# Shaping a nanobody against a cupredoxin domain

The target, a cupredoxin domain-containing protein from Alphaproteobacteria: MAFGVCAAWAADTVTVSQSRRVFDPPQIDIVRGTTVRFVNDDGRLLHQVYTSSPTFSFDSGEQKPGATVEARFDKPGTFTVLCGIHPKMRLSVTVR

The starting nanobody: QVQLQESGGGLVQPGGSLRLSCTASESIDRALYMGWYRQISGKERELVARIYRATGFKDYSDSVKGRFTITRDNTKNTVYLQMNSLKRGDTAVYYCNALVVEDDIPNNIWGQGTQVTVSS

Predicted complex (target, then binder):
């Protein structure tokens, strides 16, 4: 008698640091359902994490030093994640 | 120097509605958000609603969700607060606010406030 155990899958979590006005890493490849955890590691600076696209949008709002923001990426595609305060900050998220 | 001017306050009965307006003296391209705070007598100033410039994302306090709506008109440098189903507990001075970040220095800009009184 063999029971197949349905493994409870845990959502993958990938961490991206915001330090020295950059996302680190500046590019990630993930699968659908992955949660990305954004950590403001920039000591004294305010940040914001957002993306806006036809299929998926989110906005962290004000992200204070030390704050963590999470977003789940459920749609396939390539998304540009930005900071509304620092226009040169860019993260490329490829979702398979 | 950017200035914020509120209007639309007044006296209203419970269950009534008011619409507040706040106009910036010039375009605030570097604002993270504009919004509304209120000060209930004897309490600290508290967030009511704000709208983020880059995305239009709206953030409301729990006490006003479903009753208040923030909107904006970028051509007029104006945000609005539609306040429906007003309660006596909404009586406060309502302040327009913008958070402007220049050279990584955050500055809160405040209006002078407009009184909202909910009373029979």
């Amino acid at each position: 008698m063999a029971f197949g155990v349905c493994a409870a899958w845990a959502a993958d979590t990938v961490t991206v640091s915001q330090s020295r006005r950059v996302f680190d890493p500046p590019q990630i490849d993930i699968v659908r359902g992955t949660t990305v955890r954004f950590v403001n590691d920039d000591g004294r600076l305010l940040h914001q994490v957002y993306t806006s696209s036809p299929t998926f949008s989110f906005d962290s709002g004000e992200q204070k030093p030390g704050a963590t923001v999470e977003a789940r990426f459920d749609k396939p595609g390539t998304f540009t994640v930005l900071c509304g305060i620092h226009p040169k900050m860019r993260l490329s998220v490829t979702v398979r | 120097q950017v200035q914020l001017q509120e209007s639309g306050g007044g006296l209203v009965q419970p269950g009534g509605s008011l619409r507040l307006s706040c106009t910036a003296s010039e375009s605030i391209d570097r604002a993270l958000y504009m919004g509304w705070y209120r000060q209930i007598s004897g309490k600290e100033r508290e967030l009511v609603a704000r709208i983020y410039r880059a995305t239009g994302f709206k953030d409301y306090s729990d006490s006003v969700k479903g009753r208040f709506t923030i909107t904006r008109d970028n051509t007029k440098n104006t945000v609005y607060l539609q306040m429906n189903s007003l309660k006596r507990g909404d009586t406060a001075v309502y302040y327009c606010n913008a958070l402007v970040v220049e050279d990584d220095i955050p500055n809160n800009i405040w209006g002078q406030g407009t009184q909202v009184t909910v009373s029979s």

The target's site was mostly loops, with Tyr50 and Asp59 on strands. It mixed greasy residues (Leu45, Leu46, Ile85) with polar and charged ones (Arg21, Gln48, Glu62, His86), and all three of the nanobody's binding loops, or CDRs, reached it. Numbering here is sequential along each chain.

Every structure and binding outcome below was estimated by computation, and none was measured. Each mutant was built on the running best, initially the starting nanobody, and compared with it.

## CDR1 and CDR2 around the target's Glu62

The first mutant combined L32Y and Y52L. Leu32 in CDR1 had rested against the target's Gln48, Glu62 and Ile85, while Tyr52 in CDR2 lay on the target's Gly61 and hydrogen-bonded to its Glu62 backbone. Once both changes were introduced, the predicted interaction weakened. No reliable pose emerged, and neither change could be singled out, though leucine cannot make that hydrogen bond.

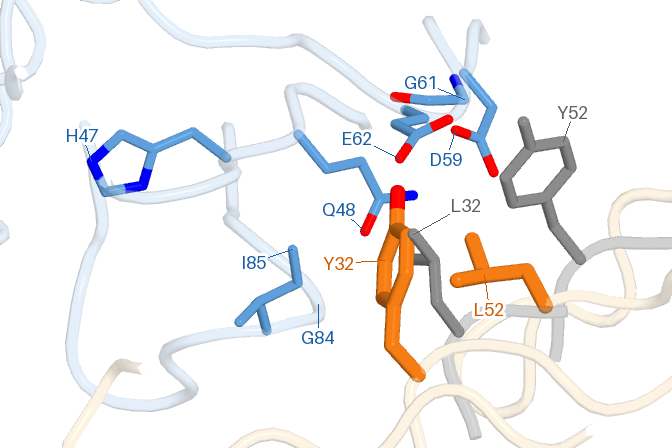
L32Y and Y52L, with old side chains in gray, new ones in orange, and target residues including Gln48, Gly61 and Glu62 in blue. Each close-up shows one of several predicted models, with close polar atoms joined by dashes; the text counts only contacts that most of the models share.

Next, L32K replaced the same leucine while F57M replaced a CDR2 ring that leaned on the target's Asp59. When the pair was modeled, the complex was greatly destabilized. The new contacts were uncertain, but burying lysine's charge may have contributed.

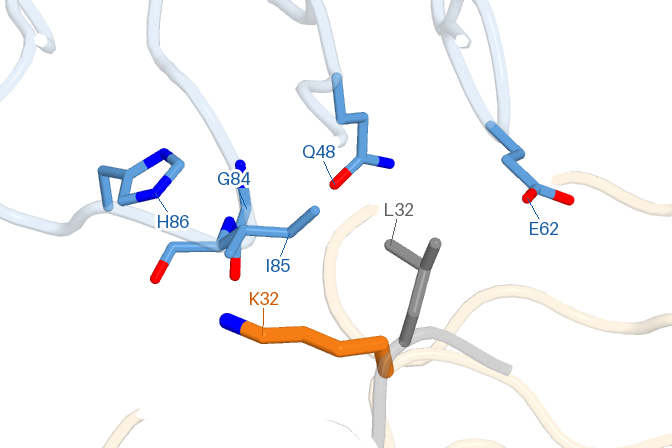
L32K laid onto the earlier pose, near the target's Gln48, Glu62 and Ile85.

L32D alone put an acid in that leucine's place. Were the binder to take it on, the predicted result would be a large loss of binding. Aspartate probably suited neither the target's greasy Ile85 nor its negative Glu62.

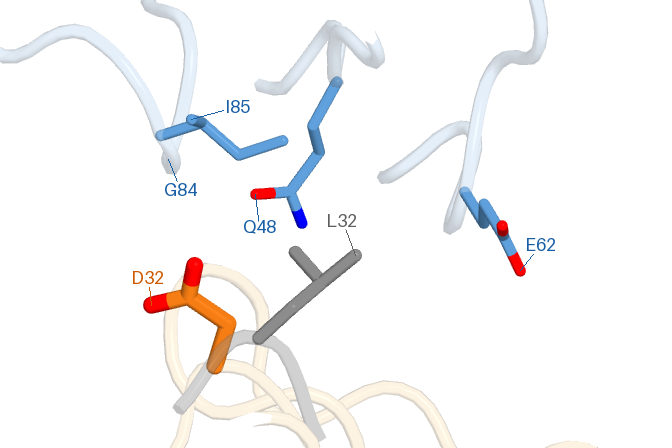
L32D overlaid on the earlier pose, beside the target's Glu62 and Ile85.

F57I swapped the ring on the target's Asp59 for a branched side chain. Predicted binding weakened. The binder could not be placed with confidence, but isoleucine may have covered this strand less well than a longer or flatter residue.

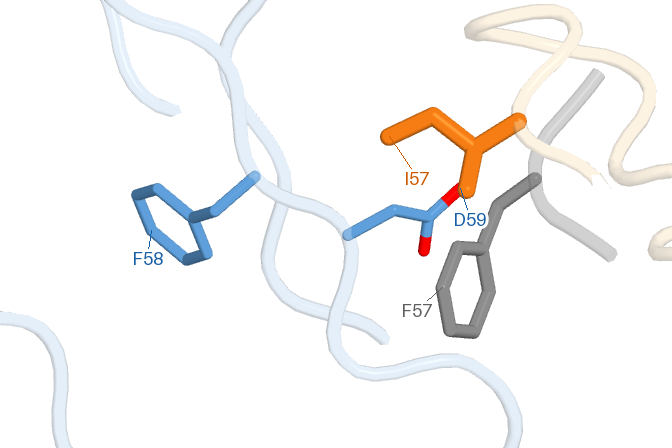
F57I beside the target's Phe58 and Asp59.

## CDR3 and the polar contacts of CDR2

L99Y enlarged a CDR3 residue that only grazed the target's Leu46 and Glu62. When it was modeled, the complex was destabilized. With no dependable pose to inspect, crowding was only a guess at the cause.

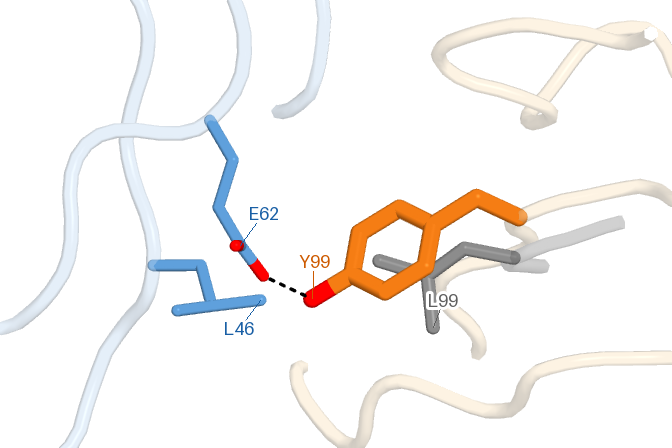
L99Y near the target's Leu46 and Glu62.

T55G removed a CDR2 side chain that sat against the target's Tyr50 and Asp59 and hydrogen-bonded to the latter. The expected result was a large loss of binding. Glycine has no side chain to supply those contacts, and it may also have loosened the loop.

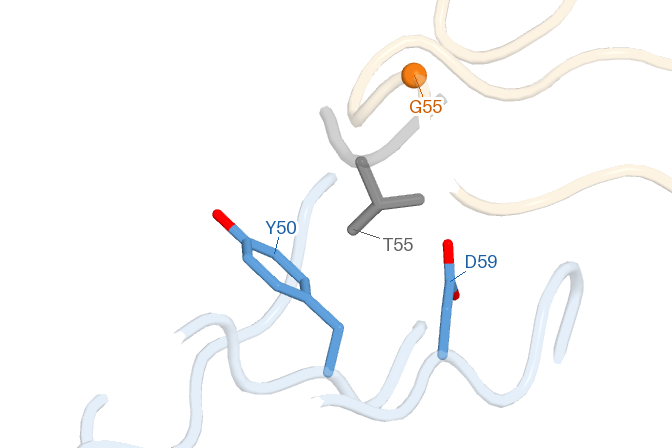
T55G laid onto the earlier pose, with the target's Tyr50 and Asp59.

Y52E replaced the tyrosine lying along the target's Gly61 and Glu62. Once it was introduced, the predicted interaction weakened sharply. The likely costs were a lost flat surface and a new negative charge between the target's Asp59 and Glu62.

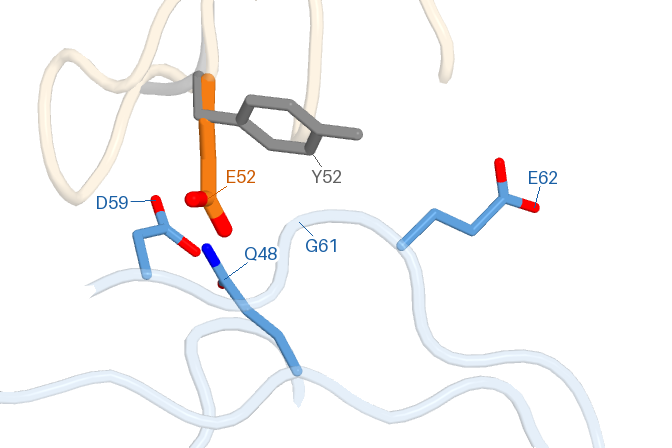
Y52E overlaid on the earlier pose, near the target's Asp59, Gly61 and Glu62.

T55G then returned alongside D104M. Asp104 in CDR3 had held three target residues: Arg21 by a salt bridge, His86 by a hydrogen bond and Leu45 by packing. The modeled complex was strongly destabilized. Methionine could make neither polar link, but T55G had been damaging alone, so the share due to D104M was unclear.

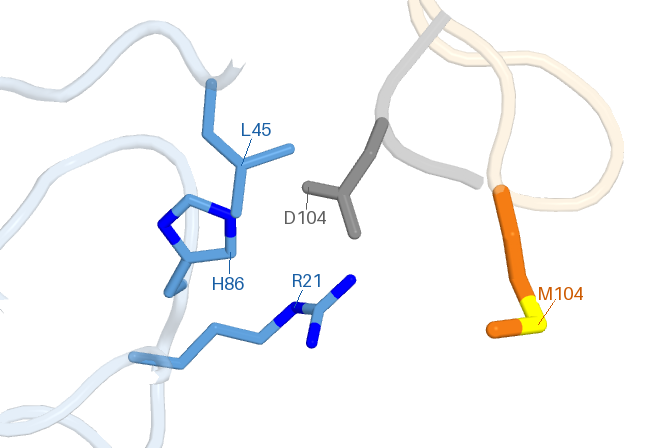
D104M laid onto the earlier pose, with the target's Arg21, Leu45 and His86.

Y52W with D104T enlarged the ring on the target's Gly61 and removed the charge facing its Arg21. Were the binder to adopt both, much weaker binding would be expected. An oversized ring, a missing salt bridge or both could have been responsible.

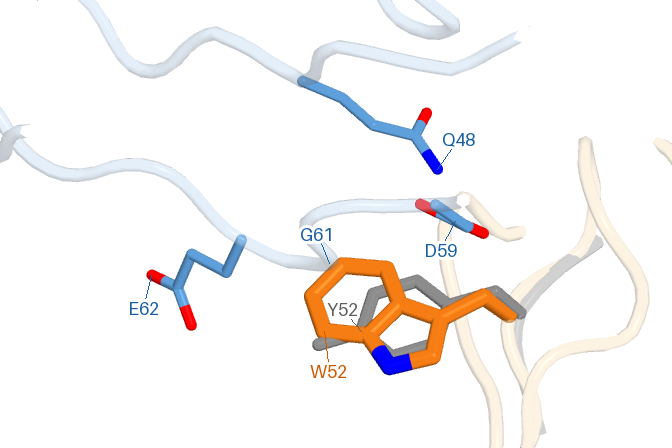
Y52W overlaid on the earlier pose, near the target's Gln48, Gly61 and Glu62.

## Around the target's Leu46 and Ile85

L32F offered an aromatic ring where leucine had met the target's Gln48, Glu62 and Ile85. The predicted interaction strengthened greatly, and this mutant became the running best. Phe32 kept those partners and also reached the target's Leu46, probably filling the space better without adding charge.

Its neighbors shifted too. The binder's Thr55 gained a hydrogen bond to the target's Gln48, and the binder's Tyr52 settled against the target's Glu62. Ala54 in CDR2 traded the target's Tyr50 for Gly84, while Val101 in CDR3 left the target's Ile85.

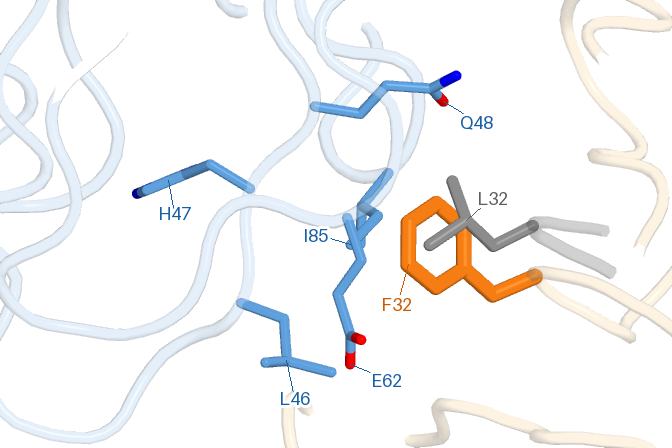
L32F among the target's Leu46, Gln48, Glu62 and Ile85.

F32M and F57H replaced that new ring and the one now touching the target's Asp59 and Gly61. When they were modeled, the complex was essentially unaffected, and neither was kept. Met32 lost the target's Leu46, His57 lost its Gly61, and the bond to its Gln48 disappeared. Gains elsewhere may have compensated, including a hydrogen bond from the binder's Tyr33 to the target's Glu62.

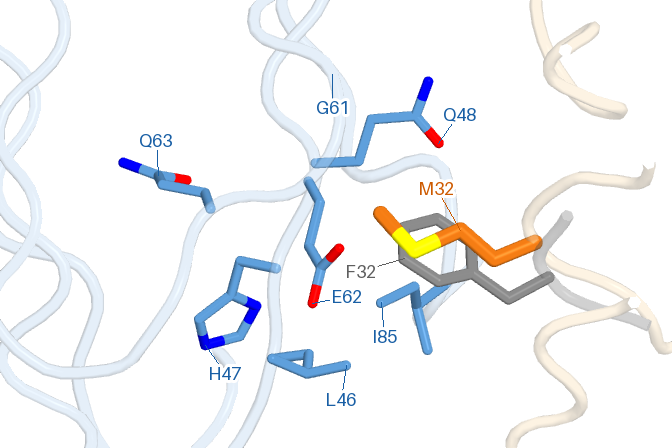
F32M with the target's Leu46, Gln48, Glu62 and Ile85.

D104V changed only the aspartate linked to the target's Arg21 and His86. The predicted result was a large loss of binding. Val104 still touched the target's Leu45 but made neither polar link, suggesting that those links were the main value of this position.

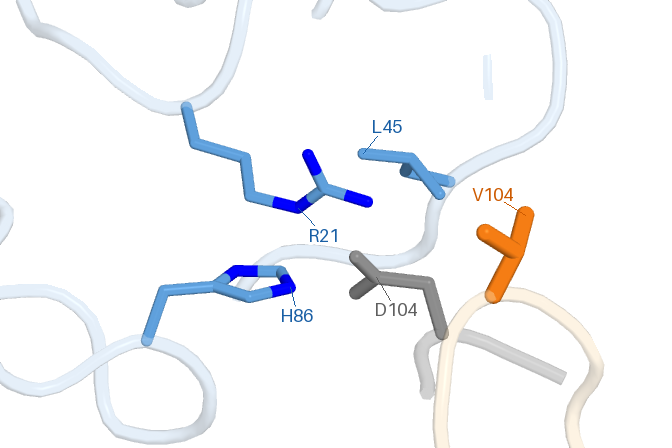
D104V beside the target's Arg21, Leu45 and His86.

Y33W enlarged a CDR1 tyrosine that just brushed the target's Glu62. Once it was introduced, the computed interaction weakened severely, leaving no trustworthy pose. So light a contact hardly explained the loss, though tryptophan may have been too bulky.

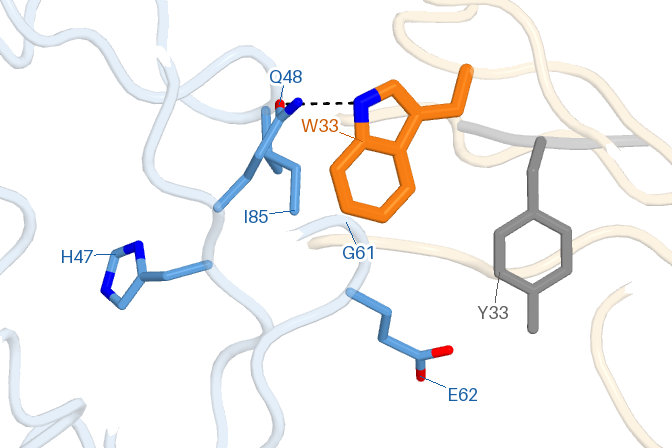
Y33W near the target's His47, Gln48 and Glu62.

R50H and P106W came together. The binder's Arg50, in CDR2, had formed a salt bridge with the target's Glu62, and Pro106 in CDR3 had rested on the target's Leu46. The modeled complex was heavily destabilized. Shorter, mostly neutral histidine probably gave up the bridge, and tryptophan may have distorted CDR3, but their effects could not be separated.

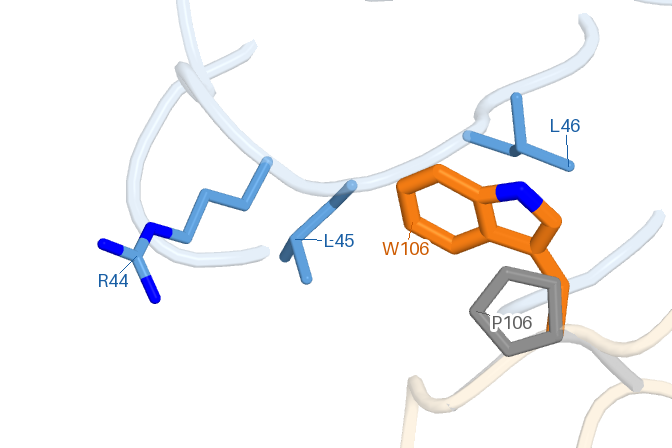
P106W beside the target's Arg44, Leu45 and Leu46.

## From the target's Tyr50 to its Glu62

A54V added two methyl groups to a CDR2 residue touching the target's Gly84. The predicted result was an improvement in binding, and the change joined L32F in the running best. Val54 spanned the target's Gly84 and Tyr50, and the binder's Tyr33 drew against the target's Glu62. A snugger nonpolar fit was the likely reason.

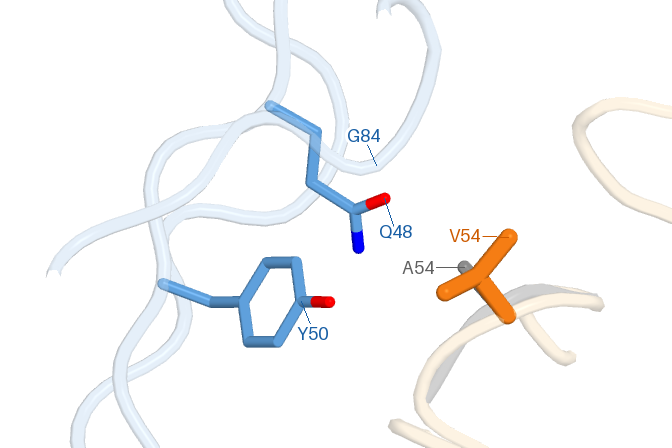
A54V with the target's Gln48, Tyr50 and Gly84.

Y52S shrank the tyrosine that by now covered the target's Gln48, Gly61 and Glu62. The predicted interaction weakened drastically. Ser52 made no lasting target contact, and the binder's Phe32 and Thr55 lost some packing too. A hydroxyl was apparently of little use without the ring's reach and surface.

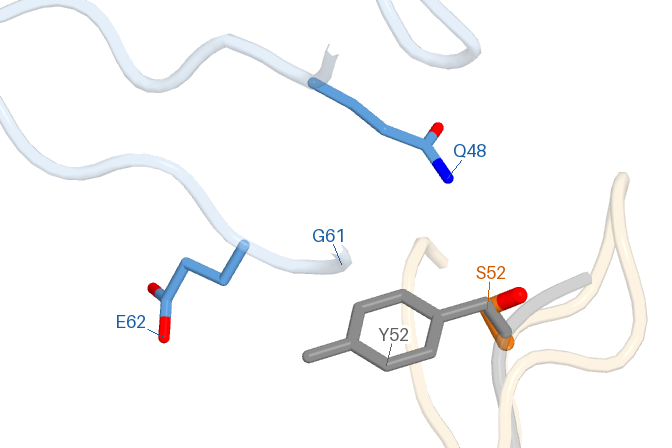
Y52S near the target's Gln48, Gly61 and Glu62.

D29P and F57R altered a CDR1 aspartate with no consistent target contact and the ring on the target's Asp59 and Gly61. When they were modeled, the complex was stabilized, and both were carried forward. Arg57 kept the ring's contacts and hydrogen-bonded to the target's Asp59 backbone, while the binder's Val101 regained the target's Ile85. Pro29 found no steady partner, though it may have stiffened CDR1.

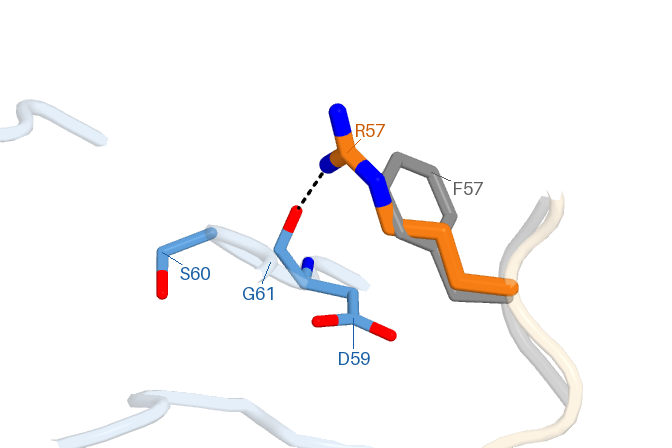
F57R along the target's Asp59, Ser60 and Gly61.

R57F reverted that hydrogen-bonding arginine while keeping the binder's Pro29. Were the binder to take it on, little change in binding would be expected, so Arg57 stayed. Phe57 touched the same residues without the bond, and the binder's Val54 and Val101 slipped off the target's Tyr50 and Ile85. This hinted that the previous gain owed more to the proline than to the extra bond.

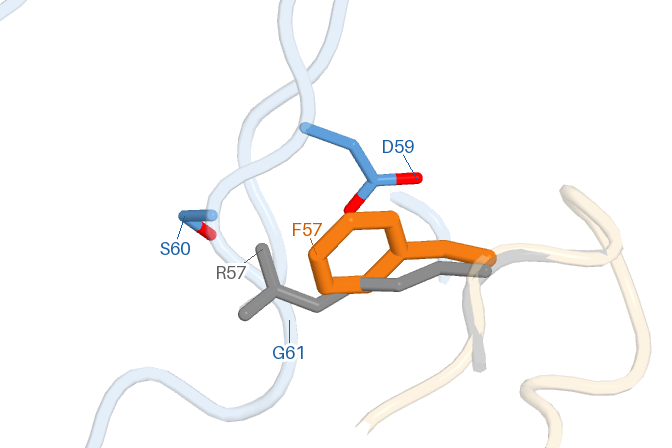
R57F beside the target's Asp59, Ser60 and Gly61.

Y33F removed the hydroxyl from a tyrosine now hydrogen-bonded to the target's Glu62. The predicted interaction persisted about unaltered, and Tyr33 was retained. Phe33 only skimmed that glutamate, so the bond probably added little.

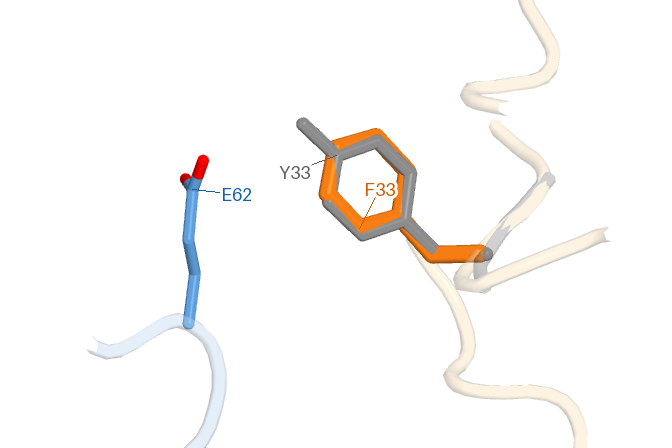
Y33F next to the target's Glu62.

## What this target wants

The best design carried D29P, L32F, A54V and F57R. It had a confidently modeled interface and far better predicted binding than the start.

Its sequence: QVQLQESGGGLVQPGGSLRLSCTASESIPRAFYMGWYRQISGKERELVARIYRVTGRKDYSDSVKGRFTITRDNTKNTVYLQMNSLKRGDTAVYYCNALVVEDDIPNNIWGQGTQVTVSS

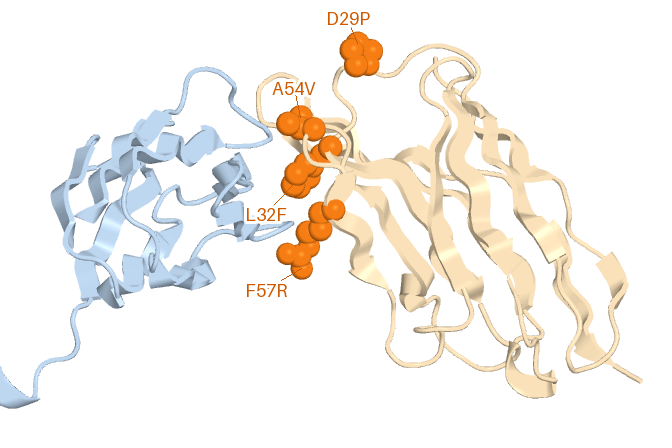
The final complex, with the target in pale blue, the binder in pale orange and side chains that differ from the start as orange spheres.

The predictions favored a binder built on four positions. Position 32 wanted a sizable nonpolar side chain against the target's Gln48, Glu62 and Ile85, with phenylalanine the best supported and methionine plausible. Position 52 wanted tyrosine along the target's Gly61 and Glu62. Position 55 wanted threonine bonded to the target's Gln48 and Asp59, and position 104 wanted aspartate facing the target's Arg21 and His86.

Around that core, the predictions favored valine at binder position 54 and probably proline at 29. They accepted arginine or phenylalanine at 57, and tyrosine or phenylalanine at 33. The binder's Arg50 and Pro106 looked worth keeping, though they were only changed together. The predictions argued against charge at 32, an acidic or small residue at 52, glycine at 55, losing the acid at 104, isoleucine at 57 and extra bulk at 33 or 99.